Biochemist: What is the target, and where does the binder sit on it?

Structural biologist: It is large ribosomal subunit protein bL9 from Candidatus Omnitrophota. The binder, a nanobody, sits on a site made mostly of strands, with a helix end and loops at its edges. All structures and binding effects here are computed, and none is measured at the bench.

Biochemist: The target sequence is: MKIILVKDVEKLGSTGDELEVKDGYARNYLIPKKIAVQSTEGALRMLEKRRRGEERKAKKLKQEHEQLAEKIKATSCTISMEVGEEDRLFGSVTSEMIAESLCAEGVEIDKKKIILEEPIKALGVYNVEIRLHPEVKTQARIWVVKK

The starting nanobody is: QVQLQESGGGLVQAGGSLRLSCAASGSIFSFNVAGWYRQAPGKEREFVAGIDGNDFGVYADSVKGRFTISRDNAKNTVYLQMNSLKPEDTAVYYCAVLNLENYTSFPFGSEYYDYWGQGTQVTVSS

Structure prediction before any mutation:
């Protein structure tokens, strides 16, 4: 009997896999336990439609992030900081401060998407990486200037 | 290698105006950050104005409202329009450019700028 898994099963397969199994295993265990469904032409057509629908949603979401990425790349902002000697900051510029500065320029993003390996501790101009999506990265231009 | 040539300096009376130009030449004609710096005798070099690839201008507080930075990408040239000049604006003005690559950061006042000009003297008399 051909079945399609609706749950991951160790040593058998993953959700969505089409497998050939013994009829008794399918009829007395996999199907009654709602671990699998019988693989019919109707079930295969429905799963293919669902797969194509999910692909369109994922493509649309990626495109939306790509549009936001272009907006962010075209955005520059200024953060004013107090400095000590040799233009070192008394504090540091954090992801939260960068997110707030971008918000003031009309770009709303979650600070968790801002990739800052270490806090900024000096005046300067910075390209700050923002990861909007696993496949979509961009940068904002941040000017850290003396208050 | 990029070579930078400043021009437009000179002697001007307080309240006057000058327009500085910085022409870039050599093997690279584009940059994504440019700035003007100045150094008065006996003082450290200080930031005056900067501009990036988004045409976003940034100014030191001492010159804000009086100076305007701009660029002409077709001519590989950066300009500094200096209005309402004061004696304390007297300095040698240096142009600098930087190609700020992805995920790279450069502090101000550092020697990390890729290319510097030779400077042009601006003298503002009382």
């Amino acid at each position: 009997m051909k079945i399609i898994l609706v749950k991951d099963v160790e040593k058998l397969g993953s959700t969505g896999d089409e497998l050939e199994v013994k009829d008794g295993y399918a009829r007395n265990y996999l199907i009654p336990k709602k671990i699998a469904v019988q693989s019919t032409e109707g079930a295969l057509r429905m799963l293919e439609k669902r797969r194509r629908g999910e692909e369109r949603k994922a493509k649309k979401l990626k495109q939306e992030h790509e549009q936001l990425a272009e907006k962010i790349k075209a955005t520059s902002c200024t953060i004013s900081m107090e400095v000590g000697e040799e233009d070192r900051l008394f504090g540091s510029v954090t992801s939260e401060m960068i997110a707030e500065s971008l918000c003031a320029e009309g770009v709303e993003i979650d600070k968790k998407k801002i990739i800052l390996e270490e806090p900024i501790k000096a005046l300067g101009v910075y390209n700050v990486e923002i990861r909007l999506h696993p496949e979509v990265k961009t940068q904002a231009r941040i000017w850290v200037v003396k208050k | 290698q990029v070579q930078l040539q400043e021009s437009g300096g000179g002697l001007v009376q307080a309240g006057g105006s000058l327009r500085l130009s910085c022409a870039a030449s050599g093997s690279i004609f584009s940059f994504n950050v440019a700035g003007w710096y100045r150094q008065a005798p006996g003082k450290e070099r200080e930031f005056v104005a900067g501009i990036d690839g988004n045409d976003f201008g940034v100014y030191a507080d001492s010159v804000k409202g009086r100076f305007t930075i701009s660029r002409d990408n077709a001519k590989n040239t950066v300009y500094l329009q200096m209005n309402s000049l004061k004696p304390e604006d007297t300095a040698v003005y240096y142009c600098a450019v930087l190609n700020l690559e992805n995920y790279t950061s450069f502090p101000f006042g550092s020697e990390y700028y890729d290319y510097w000009g030779q400077g042009t003297q601006v003298t503002v008399s009382s």

Numbering is sequential along each chain, with no antibody scheme. How do the two meet?

Structural biologist: The binder's CDR2 lies against target Lys73 to Cys77, Arg141 and Trp143, while CDR3 makes backbone hydrogen bonds to target Leu123, Val125 and Asn127.

Biochemist: Each round mutates the current lead, the best binder so far. What does Leu100Met do in CDR3?

Structural biologist: Computed binding goes up, and this becomes the current lead. Leucine rests against target Asn127 and Arg141. Methionine keeps both, reaches Val125 and Tyr126, and adds a backbone hydrogen bond to Asn127, as does binder Tyr103. A flexible, unbranched chain probably follows this strand more closely.

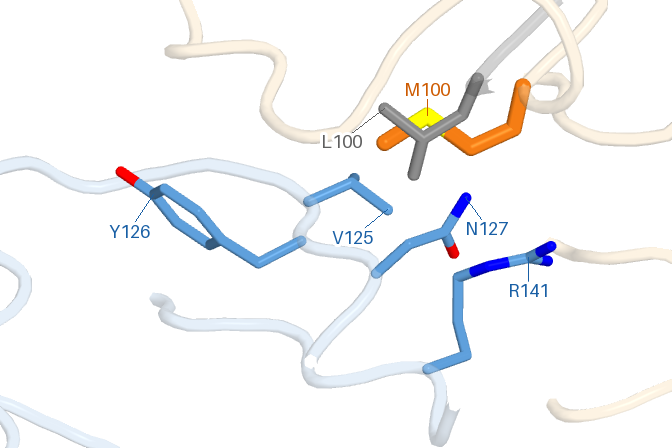
Leu100Met beside target Val125, Tyr126, Asn127 and Arg141, with the old side chain gray, the new one orange and the target blue. These views use one predicted model apiece and draw its polar contacts as dashes; some don't hold up in repeat predictions, and the text doesn't count them.

Biochemist: What about Phe56Gln in CDR2?

Structural biologist: It is predicted to be very harmful. The ring covers target Ser76, Cys77, Thr78 and Trp143, whereas glutamine meets only Ser76, hydrogen bonding to its backbone. Binder Asp52 also loses its hold on target Trp143. The polar bond seems a poor substitute for a broad aromatic surface.

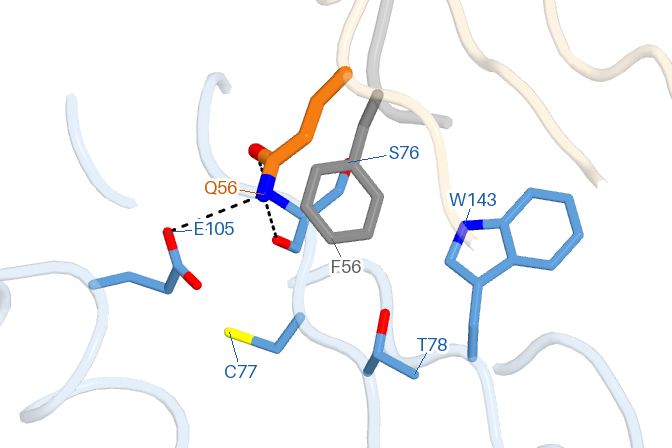
Phe56Gln with target Ser76, Cys77, Thr78 and Trp143.

Biochemist: And Gly53Val + Ser105Asn, in CDR2 and CDR3?

Structural biologist: Computed binding goes down. Valine, like glycine, only grazes target Arg141, and asparagine lies against target Tyr126 as serine does. Binder Met100 loses contact with that arginine, but neither mutation can be singled out as the cause.

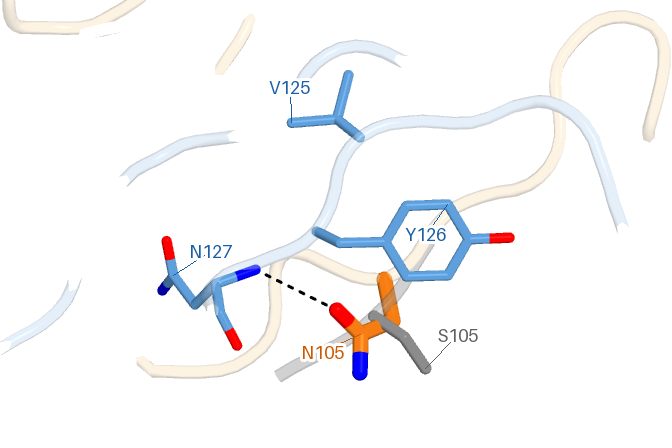
Ser105Asn with target Val125, Tyr126 and Asn127.

Biochemist: How does Gly50Asp in CDR2 fare?

Structural biologist: It is predicted to be severely damaging. Glycine sits just within reach of target Trp143, and the variant cannot be placed reliably on the target. There may be no room for a charged side chain beside that ring.

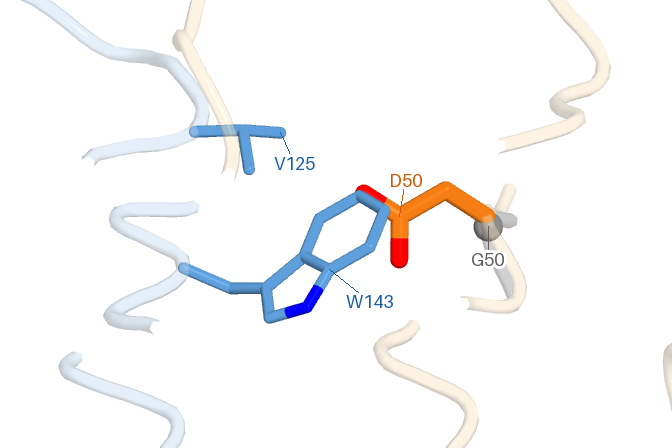
Gly50Asp laid onto the earlier design's pose, with target Val125 and Trp143.

Biochemist: What happens with Asn32Arg in CDR1?

Structural biologist: Computed binding falls steeply. Asparagine lightly brushes target Arg141, and with arginine no dependable complex emerges. Added bulk or repulsion between positive charges could be responsible.

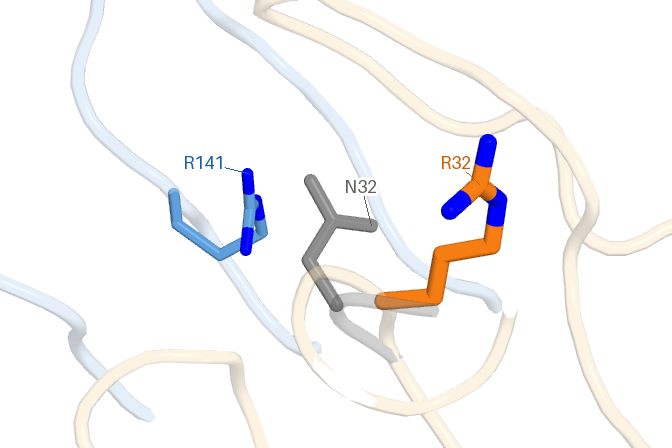
Asn32Arg laid onto the earlier design's pose, with target Arg141.

Biochemist: What about Gly53Thr + Phe108Gln, in CDR2 and CDR3?

Structural biologist: The pair is predicted to impair binding greatly. Threonine gains a hydrogen bond to target Arg141. Glutamine, however, gives up phenylalanine's backbone bond to target Leu123 and its packing against Leu123, Gly124, Trp143 and Val145. The binder shifts: its Tyr103 and Thr104 lose their bonds to target Asn127, and its Asp52 no longer rests on target Trp143. Losing the ring is a plausible cause, though this round does not isolate it.

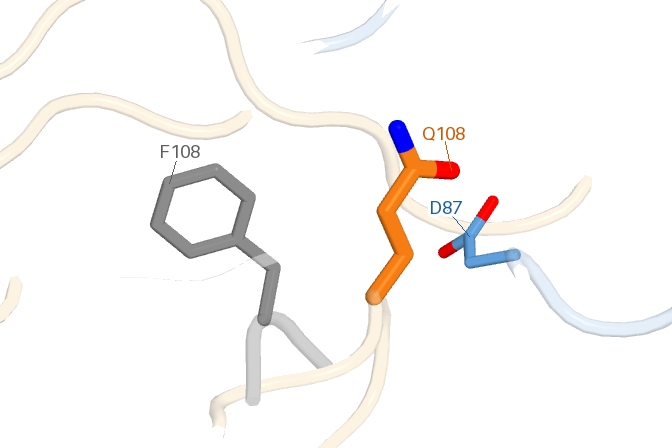
Phe108Gln with target Asp87, the old binder laid onto the new pose.

Biochemist: And Asn54Met in CDR2?

Structural biologist: That is predicted to be highly damaging. Asparagine nestles against target Ala74 and hydrogen bonds to its backbone and to Ser76. The methionine variant has no trustworthy placement, which suggests that the small amide helps anchor this loop.

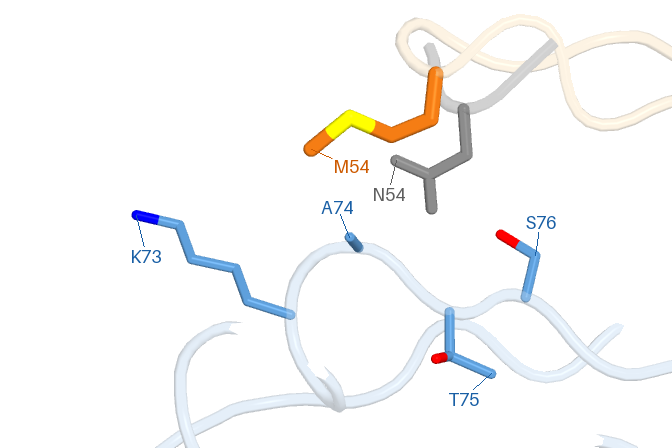
Asn54Met with target Lys73, Ala74, Thr75 and Ser76.

Biochemist: What does Tyr59Ser do, further along CDR2?

Structural biologist: It is predicted to be harmless, but brings no gain and is not kept. Tyrosine only skims target Val145 and serine makes no lasting contact, so there appears to be little to lose.

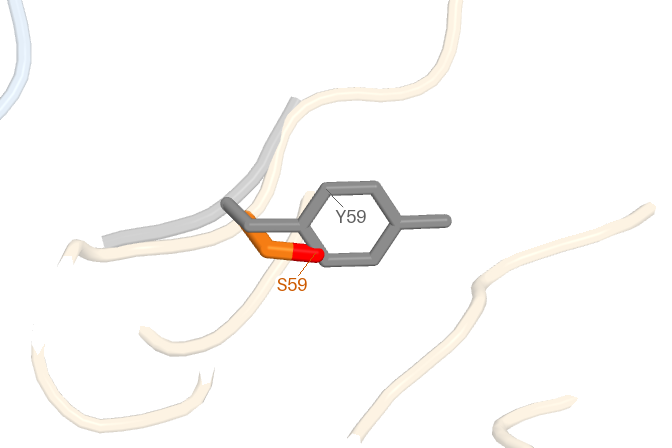
Tyr59Ser, with no target residue close enough to be drawn.

Biochemist: How about Ser105Leu in CDR3?

Structural biologist: Computed binding drops sharply. Leucine still meets target Tyr126, as serine does, but the binder changes position. Perhaps the larger side chain cannot fit without displacing the loop.

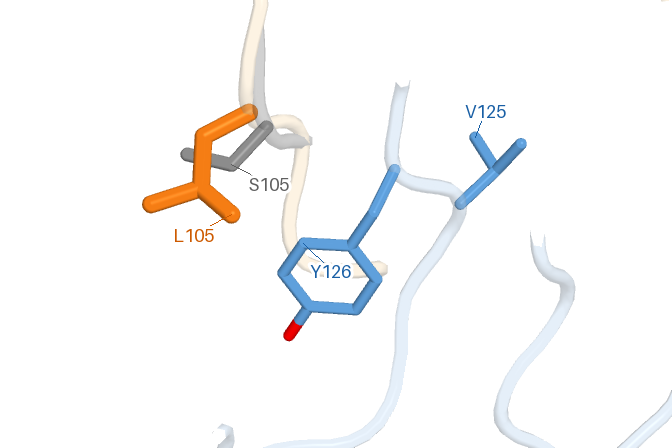
Ser105Leu with target Val125 and Tyr126.

Biochemist: And Gly53Arg in CDR2?

Structural biologist: It is predicted to be very harmful. Glycine is in marginal contact with target Arg141, and the variant finds no convincing position. As at binder position 32, a long positive side chain near that arginine may be repelled or crowded out.

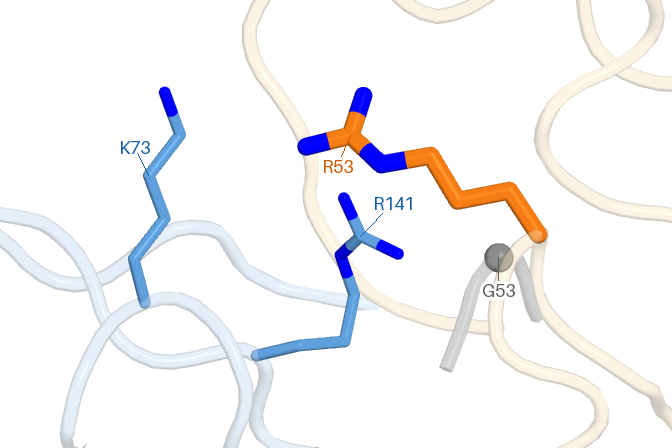
Gly53Arg laid onto the earlier design's pose, with target Lys73 and Arg141.

Biochemist: What comes of Ala34Leu in CDR1?

Structural biologist: It is predicted to be tolerated, and the current lead stays. Alanine hardly reaches target Trp143 and leucine has no consistent partner, so the added bulk probably lies outside the interface.

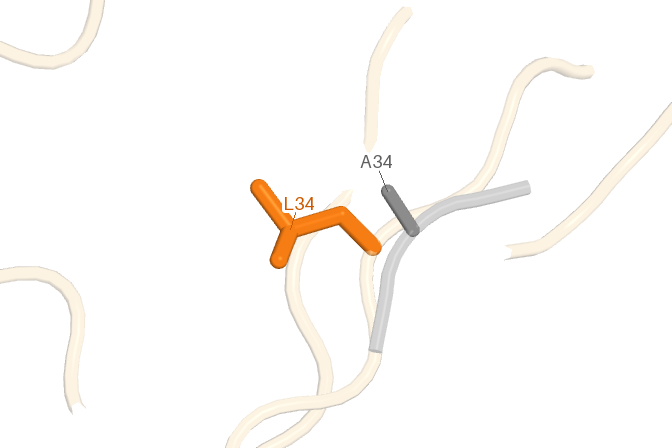
Ala34Leu, with no target residue close enough to be drawn.

Biochemist: What about Ser105Gly in CDR3?

Structural biologist: It is predicted to be helpful, and joins Met100 in the current lead. Serine presses against target Tyr126, while glycine only brushes Val125, Tyr126 and Asn127, so the contacts alone do not explain the gain. Given the asparagine and leucine results, I infer that minimal bulk or extra backbone freedom helps CDR3 settle against the strand.

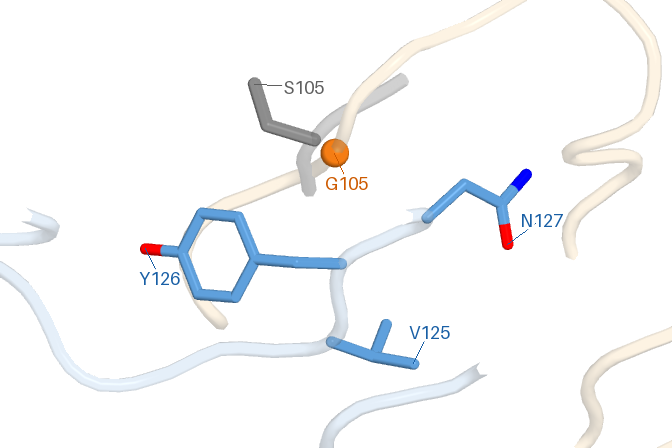
Ser105Gly with target Val125, Tyr126 and Asn127.

Biochemist: And Asn32Ile + Asn54Ile, in CDR1 and CDR2?

Structural biologist: Computed binding goes down a long way. Binder Asn32 scarcely meets target Arg141, but binder Asn54 hydrogen bonds to target Ser76 and the backbone of Lys73 and Ala74. The variant cannot be positioned with confidence. Isoleucine's side chain cannot make those bonds, which echoes Asn54Met, although either mutation could contribute.

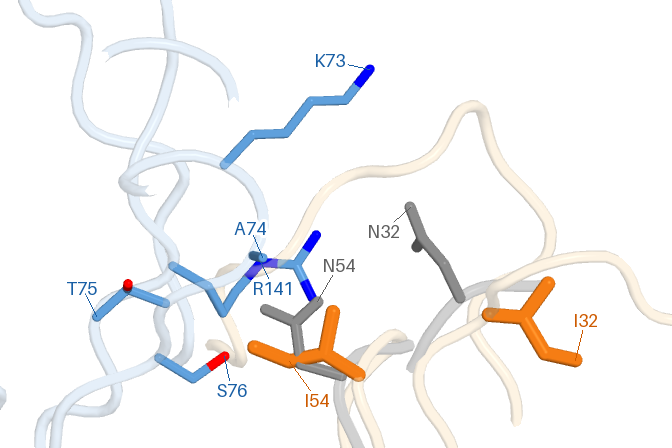
Asn32Ile + Asn54Ile laid onto the earlier design's pose, with target Lys73, Ala74, Ser76 and Arg141.

Biochemist: How does Gly53Asp + Phe106Tyr fare, in CDR2 and CDR3?

Structural biologist: The pair is predicted to improve binding, and both enter the current lead. Aspartate turns glycine's faint contact with target Arg141 into a salt bridge, and binder Asp52 gains one too. Tyrosine keeps phenylalanine's backbone bond to target Val125, while binder Met100 and Tyr103 lose theirs to target Asn127. Charge pairing is the likeliest explanation, since valine, threonine and arginine at 53 cannot offer it, but the tyrosine's share is unknown.

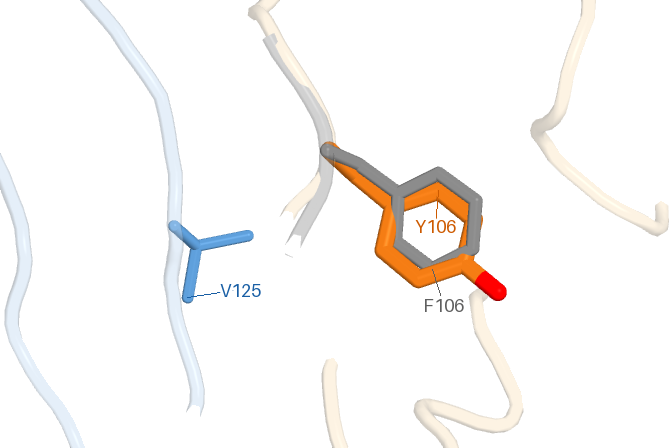
Phe106Tyr with target Val125.

Biochemist: What about Phe31Asp + Thr104Arg, in CDR1 and CDR3?

Structural biologist: Together they are predicted to impair binding. Binder position 31 has no stable target contact before or after. Arginine keeps threonine's backbone bond to target Asn127 and adds a salt bridge to target Glu117. Binder Met100 regains its bond to that asparagine, and binder Pro107 settles against target Ala122. These added contacts leave the decline unexplained.

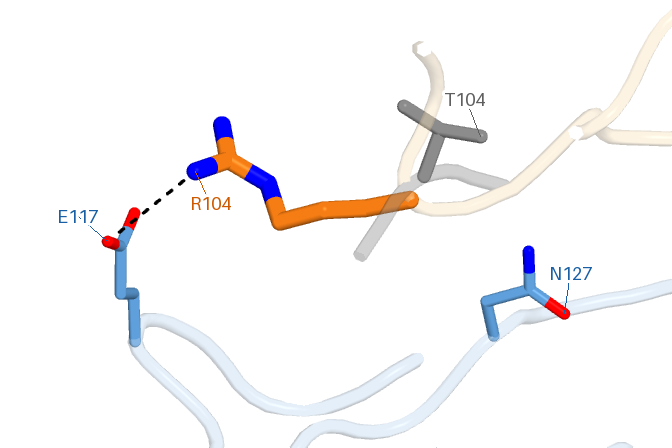
Thr104Arg with target Glu117 and Asn127.

Biochemist: And Asp52Ser + Tyr103Pro, in CDR2 and CDR3?

Structural biologist: That is predicted to be severely damaging, with no reliable complex to inspect. In the current lead, Asp52 hydrogen bonds to target Ser76 and Trp143 and pairs with Arg141. Binder Tyr103 lies against target Glu129, Lys137 and Gln139, with a backbone bond to the last. Serine removes the charge, and proline restricts the backbone and removes its amide hydrogen, so either could matter.

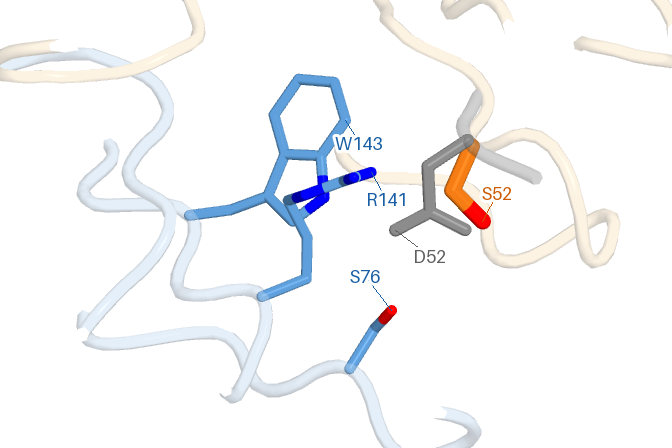
Asp52Ser laid onto the earlier design's pose, with target Ser76, Arg141 and Trp143.

Biochemist: What does Pro107Gly do in CDR3?

Structural biologist: Computed binding is about level, so proline stays. It skims target Ala122, Leu123, Gly124 and Tyr126, whereas glycine skims only Tyr126, and binder Met100 slips off target Arg141. The ring's rigidity seems dispensable.

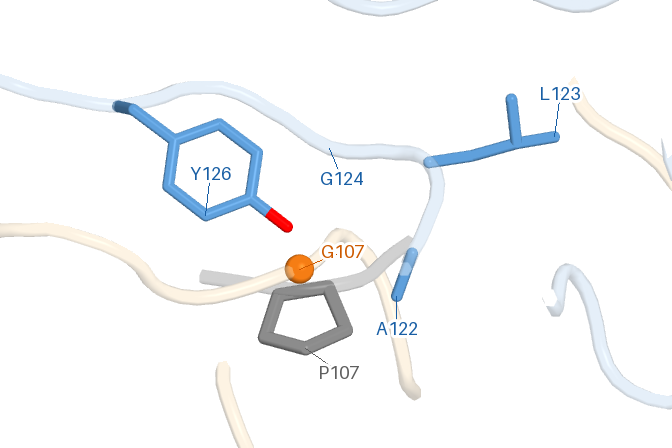
Pro107Gly with target Ala122, Leu123, Gly124 and Tyr126.

Biochemist: How about Tyr103Ala in CDR3?

Structural biologist: It is predicted to be tolerated, without displacing the current lead. Tyrosine's contacts with target Glu129, Lys137 and Gln139 disappear, and binder Met100 leaves target Arg141. In exchange, binder Ala103 and Met100 make backbone bonds to target Asn127, and binder Pro107 meets target Ala122. The gains may offset the losses.

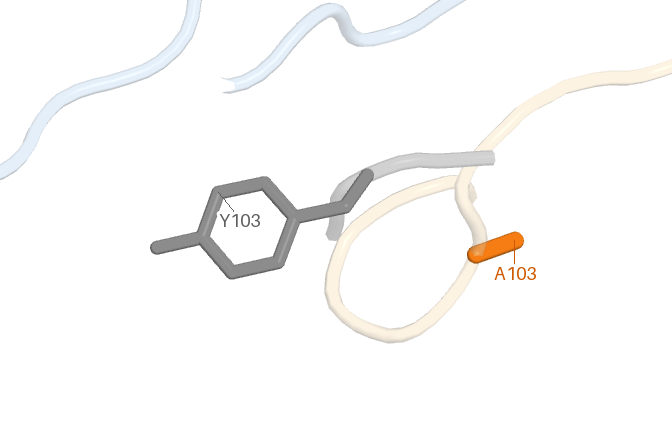
Tyr103Ala, the old binder laid onto the new pose, with no target residue close enough to be drawn.

Biochemist: Which design is best overall?

Structural biologist: The one carrying Gly53Asp + Leu100Met + Ser105Gly + Phe106Tyr. Its computed binding is far better than the starting design's, and its predicted interface is moderately confident.

Its sequence is: QVQLQESGGGLVQAGGSLRLSCAASGSIFSFNVAGWYRQAPGKEREFVAGIDDNDFGVYADSVKGRFTISRDNAKNTVYLQMNSLKPEDTAVYYCAVLNMENYTGYPFGSEYYDYWGQGTQVTVSS

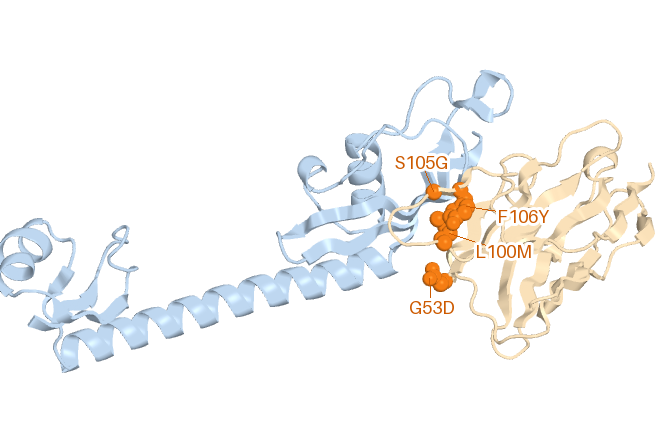
The whole final complex, with the target pale blue, the binder pale orange and the side chains that differ from the start as orange spheres.

Biochemist: So what does this target want from a binder?

Structural biologist: The predictions favor a hydrophobic surround for target Trp143, supplied by binder Phe56 and probably Phe108, along with the unvaried Val33, Phe47 and Val58. Beside it, they favor short polar side chains in CDR2: Asn54 for hydrogen bonds around target Ala74 and Ser76, and aspartates at 52 and 53 facing target Arg141, although the evidence for both aspartates comes from paired mutations.

In CDR3, they favor backbone pairing of binder positions 104, 106 and 108 with target Asn127, Val125 and Leu123, supported by a flexible methionine at binder position 100 and glycine at 105. Binder positions 34, 59, 103 and 107 accept the single replacements tried.

They argue against arginine at binder positions 32 or 53, aspartate at 50, bulk at 105, a hydrophobic side chain at 54, and trading the ring at 56, or probably 108, for glutamine.